# A nanobody against a DUF2795 domain protein

The starting design was a 117-residue nanobody laid against the helices of a DUF2795 domain-containing protein from Actinomycetospora.

Target sequence: MAAVLDGIDFPVRPWQIAAAADEFGVDALTRTKIAQIPDREYSDVFDIVVALTSTPAHLRSRRPL

Starting nanobody: QVQLQESGGGLVQPGGSLRLSCAASGSISDDDIVGWYRQAPGKQREPVAISLSEDSPLYAEPVKGRFTISRDNAQNKVYLQMNSLKPEDTAVYYCWLFDFKTDKKSWGQGTQVTVSS

This is the structural model for those sequences.
């Protein structure tokens, strides 16, 4: 995960994270989770990981965003 | 479902240190994401520190350089070393584990940290 974001200039948006993940060749589960994070700017890896570990609303809507 | 129990909280003076411990009832694998959240009175629970894997610590900006997360997968333990504590660090601290493959989260019951002179 951290290696995927190596060399990326923050802040980044989800499409930039997805592009880096596609270039790195992450597995399908990880790629799906990246597609589901909120569409906003992310300031560092910590911010991205917090988003990735949150349950996306469309999978199950009972958890805080 | 893994059960988590925090310990090590207490009352400390500003500038002091505390070490929080979190015991897991089951195995912590290297693929598990673990961390610490905190909730101050009247505020939303916020992330503090996350361990992506055994050697990948991440921190929220307010605690960088002061807090250190570590994990001992062999003993099913997660730690948070808190140095240079400030009154604004006063909160209930929760241990947290996320199984990335199943999207399942586990939370501890919380341990109170109070930083006051």

Residues are numbered sequentially along each chain, without an antibody numbering scheme. All structures and effects on binding were computational judgments of a predicted interface, and none was measured.

The nanobody's CDR2 residues Ile50, Leu52 and Leu58, with framework residues Pro47 and Ala60, covered a hydrophobic helical patch formed by the target's Val45, Phe46, Val49 and Val50. Further along that helix, the target's Thr53 met the binder's Ile33, Trp96, Phe98 and Lys105. CDR3 also reached the target's Thr30 and Lys33. At the other edge, the binder's Lys64 formed a salt bridge with the target's Asp44, close to the like charge of the binder's Glu61.

Each step altered the nanobody and was compared with the parent sequence, the best design up to that point.

## The CDR loops and the edges of the site

The first step changed lysine 101, in CDR3, to alanine. This binder was predicted to hold the target just as the parent sequence did. Lysine had only grazed the target's Leu29, and alanine did the same, so the long, charged side chain seemed to contribute little. Lys101 was retained.

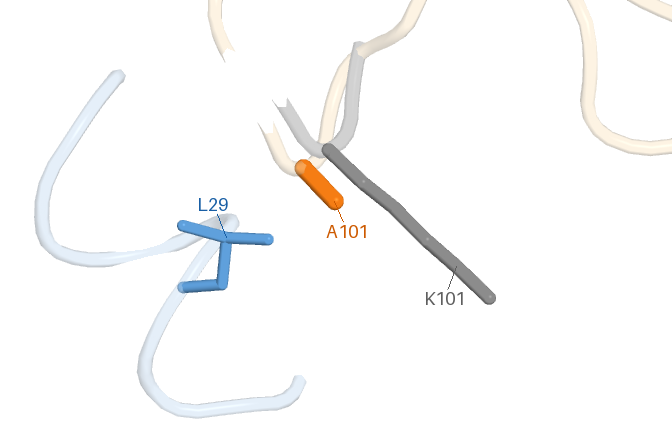
Lysine 101 to alanine beside the target's Leu29, with the old side chain gray, the new one orange and target residues blue. Here and below, any dashes link polar atoms that lie close in one sampled model; the discussion ignores those that don't recur across predictions.

Next, serine 56 in CDR2 was changed to tyrosine and phenylalanine 100 in CDR3 to tryptophan. In this variant, the predicted interaction was strengthened. Serine had made no lasting contact, whereas tyrosine lay against the target's Ala2, Asp6 and Val45 and hydrogen-bonded to Asp6. Tryptophan kept phenylalanine's packing against the target's Thr30 and Lys33 and its backbone hydrogen bond to Lys33. It also reached the target's Met1 and Leu52 and hydrogen-bonded to Thr30. Both new side chains combine a broad ring surface with a hydrogen-bond donor, which plausibly suited these partly polar edges, though their shares could not be separated. Both were carried forward.

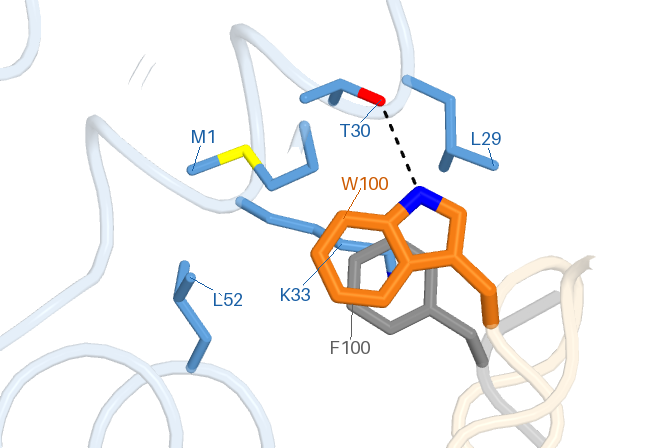
Phenylalanine 100 to tryptophan among the target's Met1, Leu29, Thr30, Lys33 and Leu52.

The modeled complex suggested that changing lysine 105, in CDR3, to glutamine tightened binding. Lysine had hydrogen-bonded to the backbone of the target's Thr53, while the neutral glutamine only brushed that residue. The contacts did not explain the gain. Gln105 joined the parent sequence.

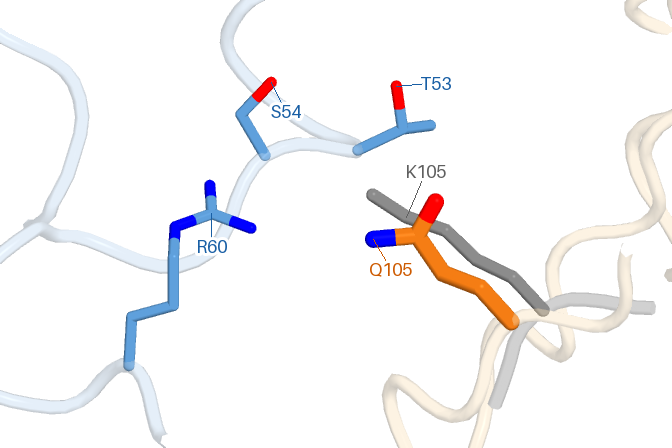
Lysine 105 to glutamine near the target's Thr53, Ser54 and Arg60.

## CDR2 beside the target's Phe46

With tyrosine 59 in CDR2 changed to phenylalanine, predicted binding held steady. Either ring made only glancing contact with the target's Phe46, and the hydroxyl apparently had no role at the interface. Tyr59 stayed.

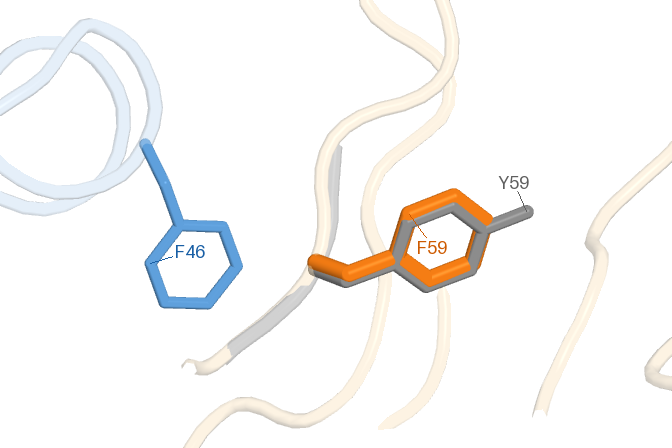
Tyrosine 59 to phenylalanine beside the target's Phe46.

Changing the neighboring leucine 58 to alanine gave a binder predicted to hold the target more loosely. Leucine had spanned the target's Val45, Phe46 and Val49, but alanine reached only Phe46. The binder's Ile33 picked up contact with Val49, while its Tyr56 lost the hydrogen bond to the target's Asp6. A methyl group was probably too small to cover this nonpolar patch, and Leu58 was kept.

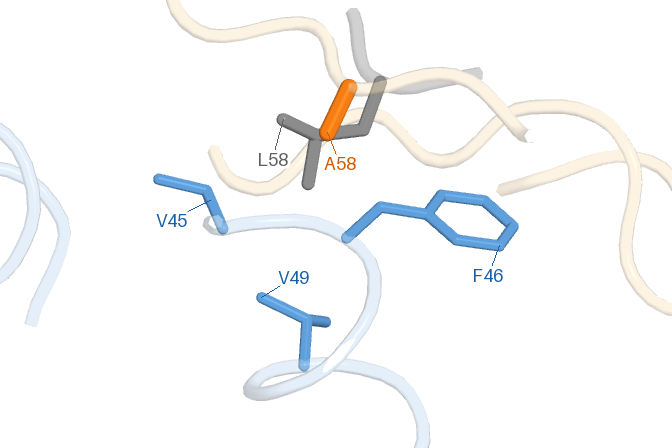
Leucine 58 to alanine over the target's Val45, Phe46 and Val49.

## The target's N-terminus and Lys33

The next step returned tyrosine 56 to serine and tryptophan 100 to phenylalanine. In this variant, the modeled interaction was weakened. The hydrogen bonds to the target's Asp6 and Thr30 vanished, along with the packing around position 56 and the reach to the target's Leu52. The binder's own Leu52 also lost contact with the target's Ala2. The larger pair thus appeared to remain useful alongside Gln105, and it was retained.

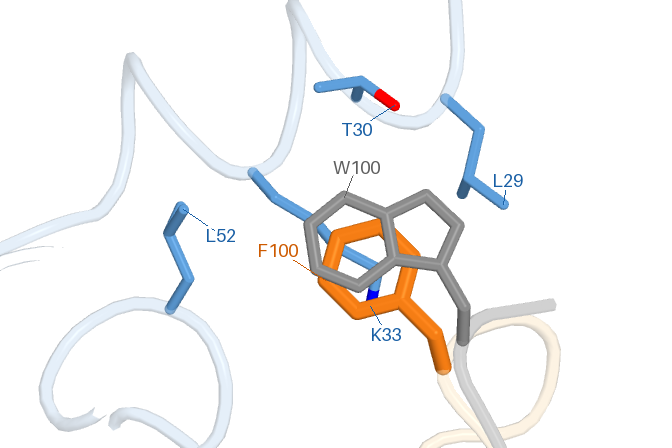
Tryptophan 100 to phenylalanine near the target's Leu29, Thr30, Lys33 and Leu52.

Modeling suggested that changing the binder's leucine 52, in CDR2, to arginine loosened binding greatly. Leucine had nestled against the target's Ala2 and Val49. The variant could not be placed reliably on the target, so its contacts were unknown. A long, charged side chain was presumably hard to accommodate between these nonpolar residues, and the substitution was dropped.

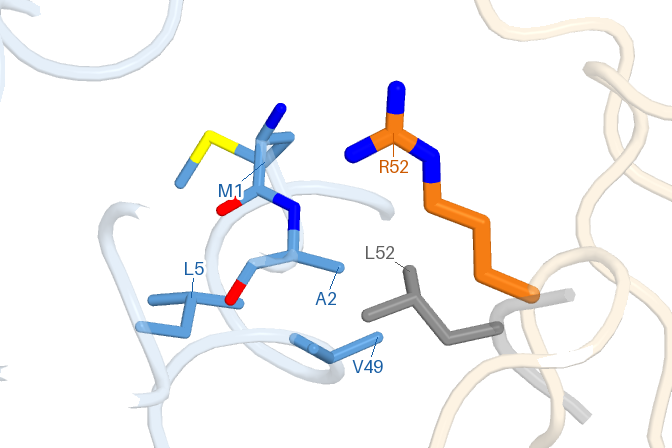
Leucine 52 to arginine, laid onto the earlier design's pose, with the target's Met1, Ala2, Leu5 and Val49.

With aspartate 103 in CDR3 changed to asparagine, computed binding was essentially unchanged. The salt bridge to the target's Lys33 became a hydrogen bond, suggesting that a neutral polar partner served about as well as a charged one. Asp103 remained.

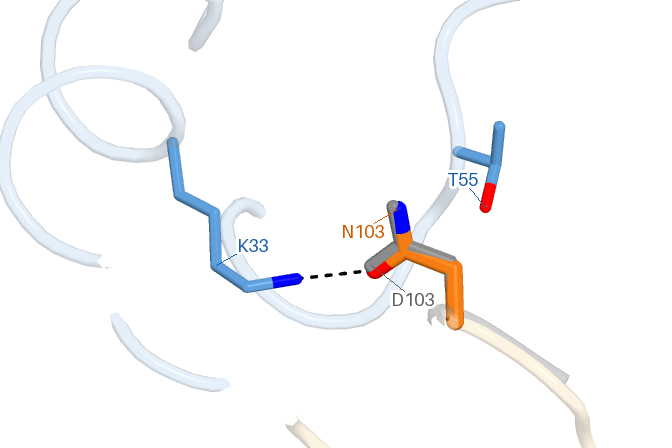
Aspartate 103 to asparagine near the target's Lys33 and Thr55.

Changing the binder's leucine 52 to tyrosine together with tyrosine 56 to glycine gave a design expected to bind more loosely. Tyr52 kept contact with the target's Val49 and exchanged Ala2 for Met1, hydrogen-bonding to its backbone. Glycine, having no side chain, gave up all that Tyr56 had done at the target's Ala2, Asp6 and Val45. The new contacts may have failed to repay that loss, or Tyr52 may itself have fitted poorly. Neither was adopted.

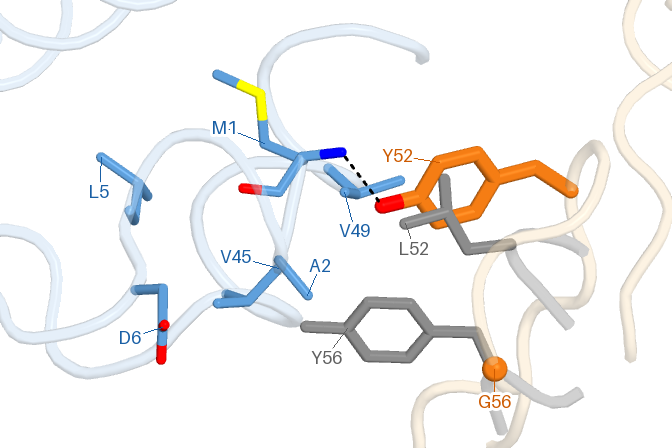
Leucine 52 to tyrosine and tyrosine 56 to glycine, with the target's Met1, Ala2, Leu5, Asp6, Val45 and Val49.

## Around the target's Thr53, Leu29 and Asp6

In the variant with tryptophan 96 of CDR3 changed to histidine, the predicted interaction was weakened. Tryptophan had rested against the target's Thr53, which the smaller, more polar ring scarcely reached. The binder's Ile33 and Ile50 gained contacts along the same helix, but its Lys64 lost the salt bridge to the target's Asp44 and its Lys101 drew away from Leu29. The large ring may have helped to seat the whole interface, and Trp96 stayed.

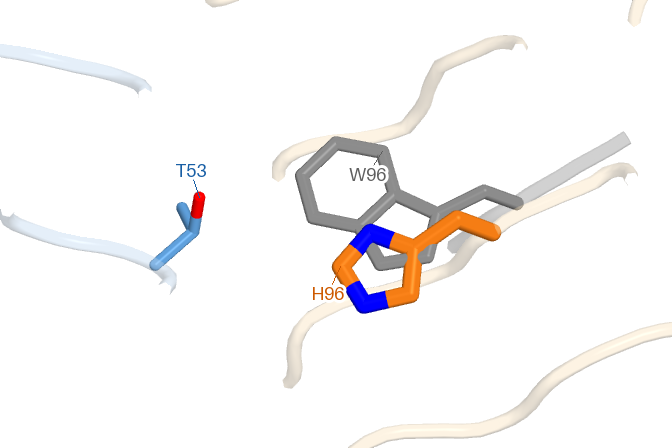
Tryptophan 96 to histidine beside the target's Thr53.

Lysine 101 to alanine was then tried in the current parent sequence, and the modeled complex suggested no change in binding. Lysine by now lay against the target's Leu29, so alanine did reduce the contact, but at no evident cost. The substitution was not taken up.

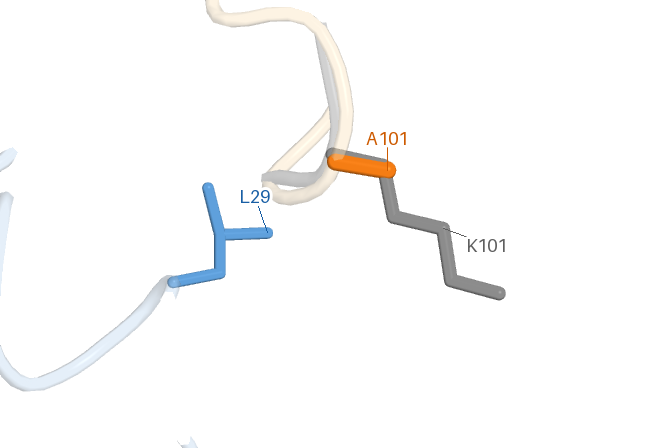
Lysine 101 to alanine next to the target's Leu29.

With tyrosine 56 changed to histidine, predicted binding stayed level. Histidine preserved the hydrogen bond to the target's Asp6 but lost the packing against Ala2, Asp6 and Val45. A smaller ring with a polar link seemed sufficient, though Tyr56 was kept.

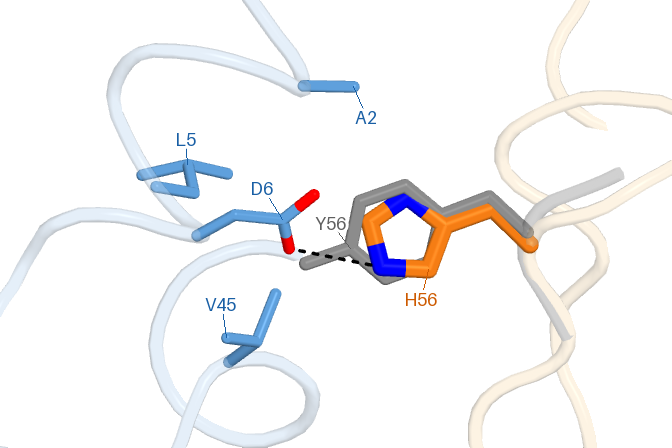
Tyrosine 56 to histidine near the target's Ala2, Leu5, Asp6 and Val45.

A binder with lysine 101 changed to phenylalanine was predicted to bind much like the parent sequence. The ring lay against the target's Leu29, as lysine had. Small, charged and aromatic residues had now fared alike, implying that this contact was peripheral. Lys101 again remained.

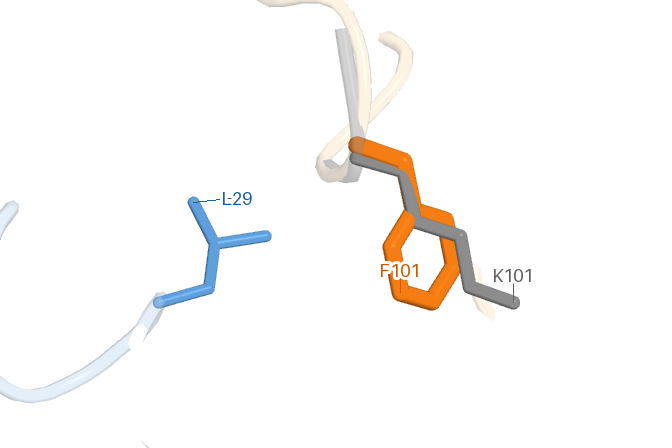
Lysine 101 to phenylalanine against the target's Leu29.

## Along the helix from Val45 to Thr53

The following step changed the binder's leucine 52 to isoleucine and phenylalanine 98, in CDR3, to tryptophan. In this variant, the computed interaction was greatly weakened. Isoleucine still met the target's Ala2 and Val49, while tryptophan kept Thr53 and added the target's Leu52, which the binder's Trp100 no longer touched. The binder's Tyr37 gained a hydrogen bond to Thr53, but the Tyr56 bond to Asp6 and the Lys64 bridge to Asp44 were lost. Extra bulk at 98 or altered branching at 52 may have disturbed the fit. Both were discarded.

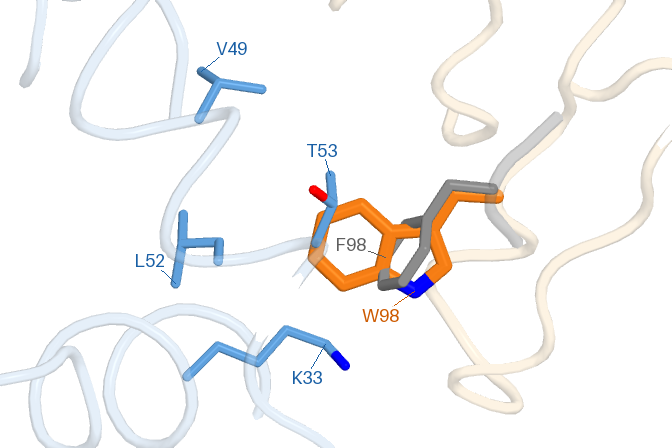
Phenylalanine 98 to tryptophan among the target's Lys33, Val49, Leu52 and Thr53.

The modeled complex suggested that changing isoleucine 50 in CDR2 to threonine, together with glutamine 105 to methionine, loosened binding sharply. Threonine still touched the target's Phe46 and Val49, and methionine, like glutamine, only skimmed Thr53. Elsewhere, the binder's Ile33 gained contact with Thr53 and its Lys101 lost contact with Leu29. These small changes hardly explained so large a drop. Burying a hydroxyl against a nonpolar patch was a plausible cause, but methionine could not be excluded. The parent sequence stood.

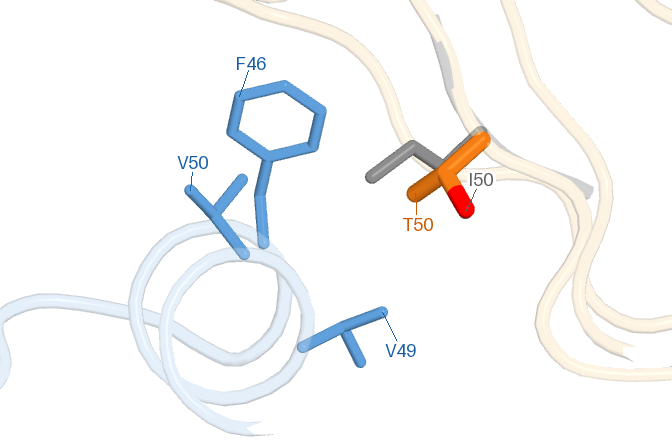
Isoleucine 50 to threonine over the target's Phe46, Val49 and Val50.

With tyrosine 56 changed to phenylalanine, predicted binding held steady. The ring kept its packing against the target's Ala2, Asp6 and Val45 without the hydrogen bond. Taken with the histidine result, this suggested that either packing or a hydrogen bond was enough here. Tyr56 was retained.

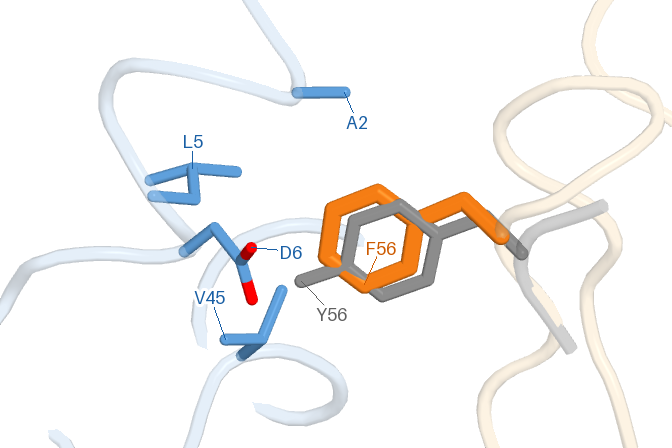
Tyrosine 56 to phenylalanine beside the target's Ala2, Leu5, Asp6 and Val45.

Changing isoleucine 50 to leucine and leucine 58 to tryptophan gave a binder expected to hold the target about as tightly as the parent sequence. Both positions kept the target's Phe46 but lost Val49, and Trp58 still covered Val45. The nanobody shifted: its Tyr56 met the target's Leu5 and gave up the hydrogen bond to Asp6, while its Pro47 and Leu52 left the target's Val50 and Ala2, respectively. The patch apparently accepted another arrangement of sizeable hydrophobic groups. Neither substitution was carried forward.

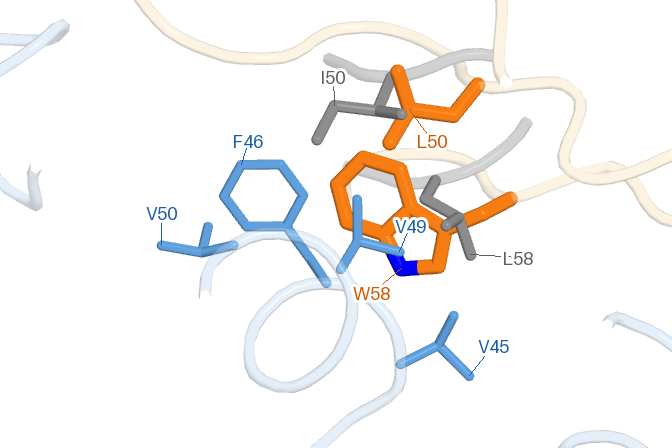
Leucine 58 to tryptophan and isoleucine 50 to leucine over the target's Val45, Phe46, Val49 and Val50.

## The interface as a whole

The best design carried serine 56 to tyrosine, phenylalanine 100 to tryptophan and lysine 105 to glutamine. It was predicted to bind far better than the starting nanobody, with moderate confidence in the modeled interface.

Final nanobody: QVQLQESGGGLVQPGGSLRLSCAASGSISDDDIVGWYRQAPGKQREPVAISLSEDYPLYAEPVKGRFTISRDNAQNKVYLQMNSLKPEDTAVYYCWLFDWKTDKQSWGQGTQVTVSS

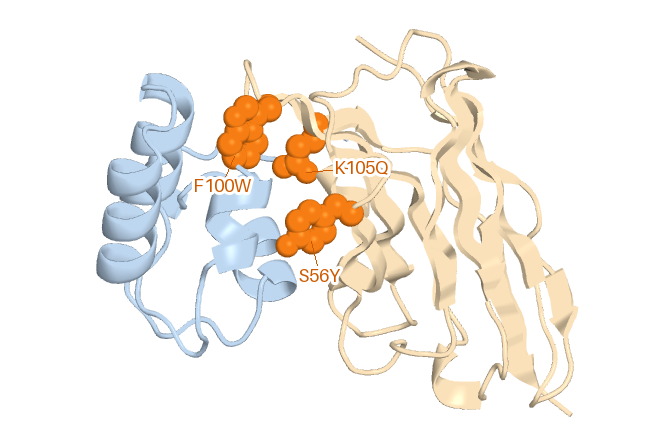
The final complex, with the target pale blue, the binder pale orange and the side chains that differ from the start as orange spheres.

The predictions favored hydrophobic cover for the target's Val45, Phe46 and Val49, supplied by the binder's Ile50, Leu52 and Leu58, and aromatic support at the target's Thr53 from Trp96 and Phe98. At the edges, they favored a ring at binder position 56 that could pack or hydrogen-bond near the target's Asp6, paired with tryptophan at 100 against the target's Thr30 and Lys33. Glutamine was preferred to lysine at 105, for reasons that remained unclear. Binder positions 59, 101 and 103 tolerated the alternatives tried.

The predictions argued against arginine at binder position 52 and against shrinking Leu58 or Trp96. They also disfavored Tyr52 with Gly56, Ile52 with Trp98, and Thr50 with Met105, although these were judged only as pairs. Overall, the modeled target favored a well-filled nonpolar center bordered by aromatic side chains.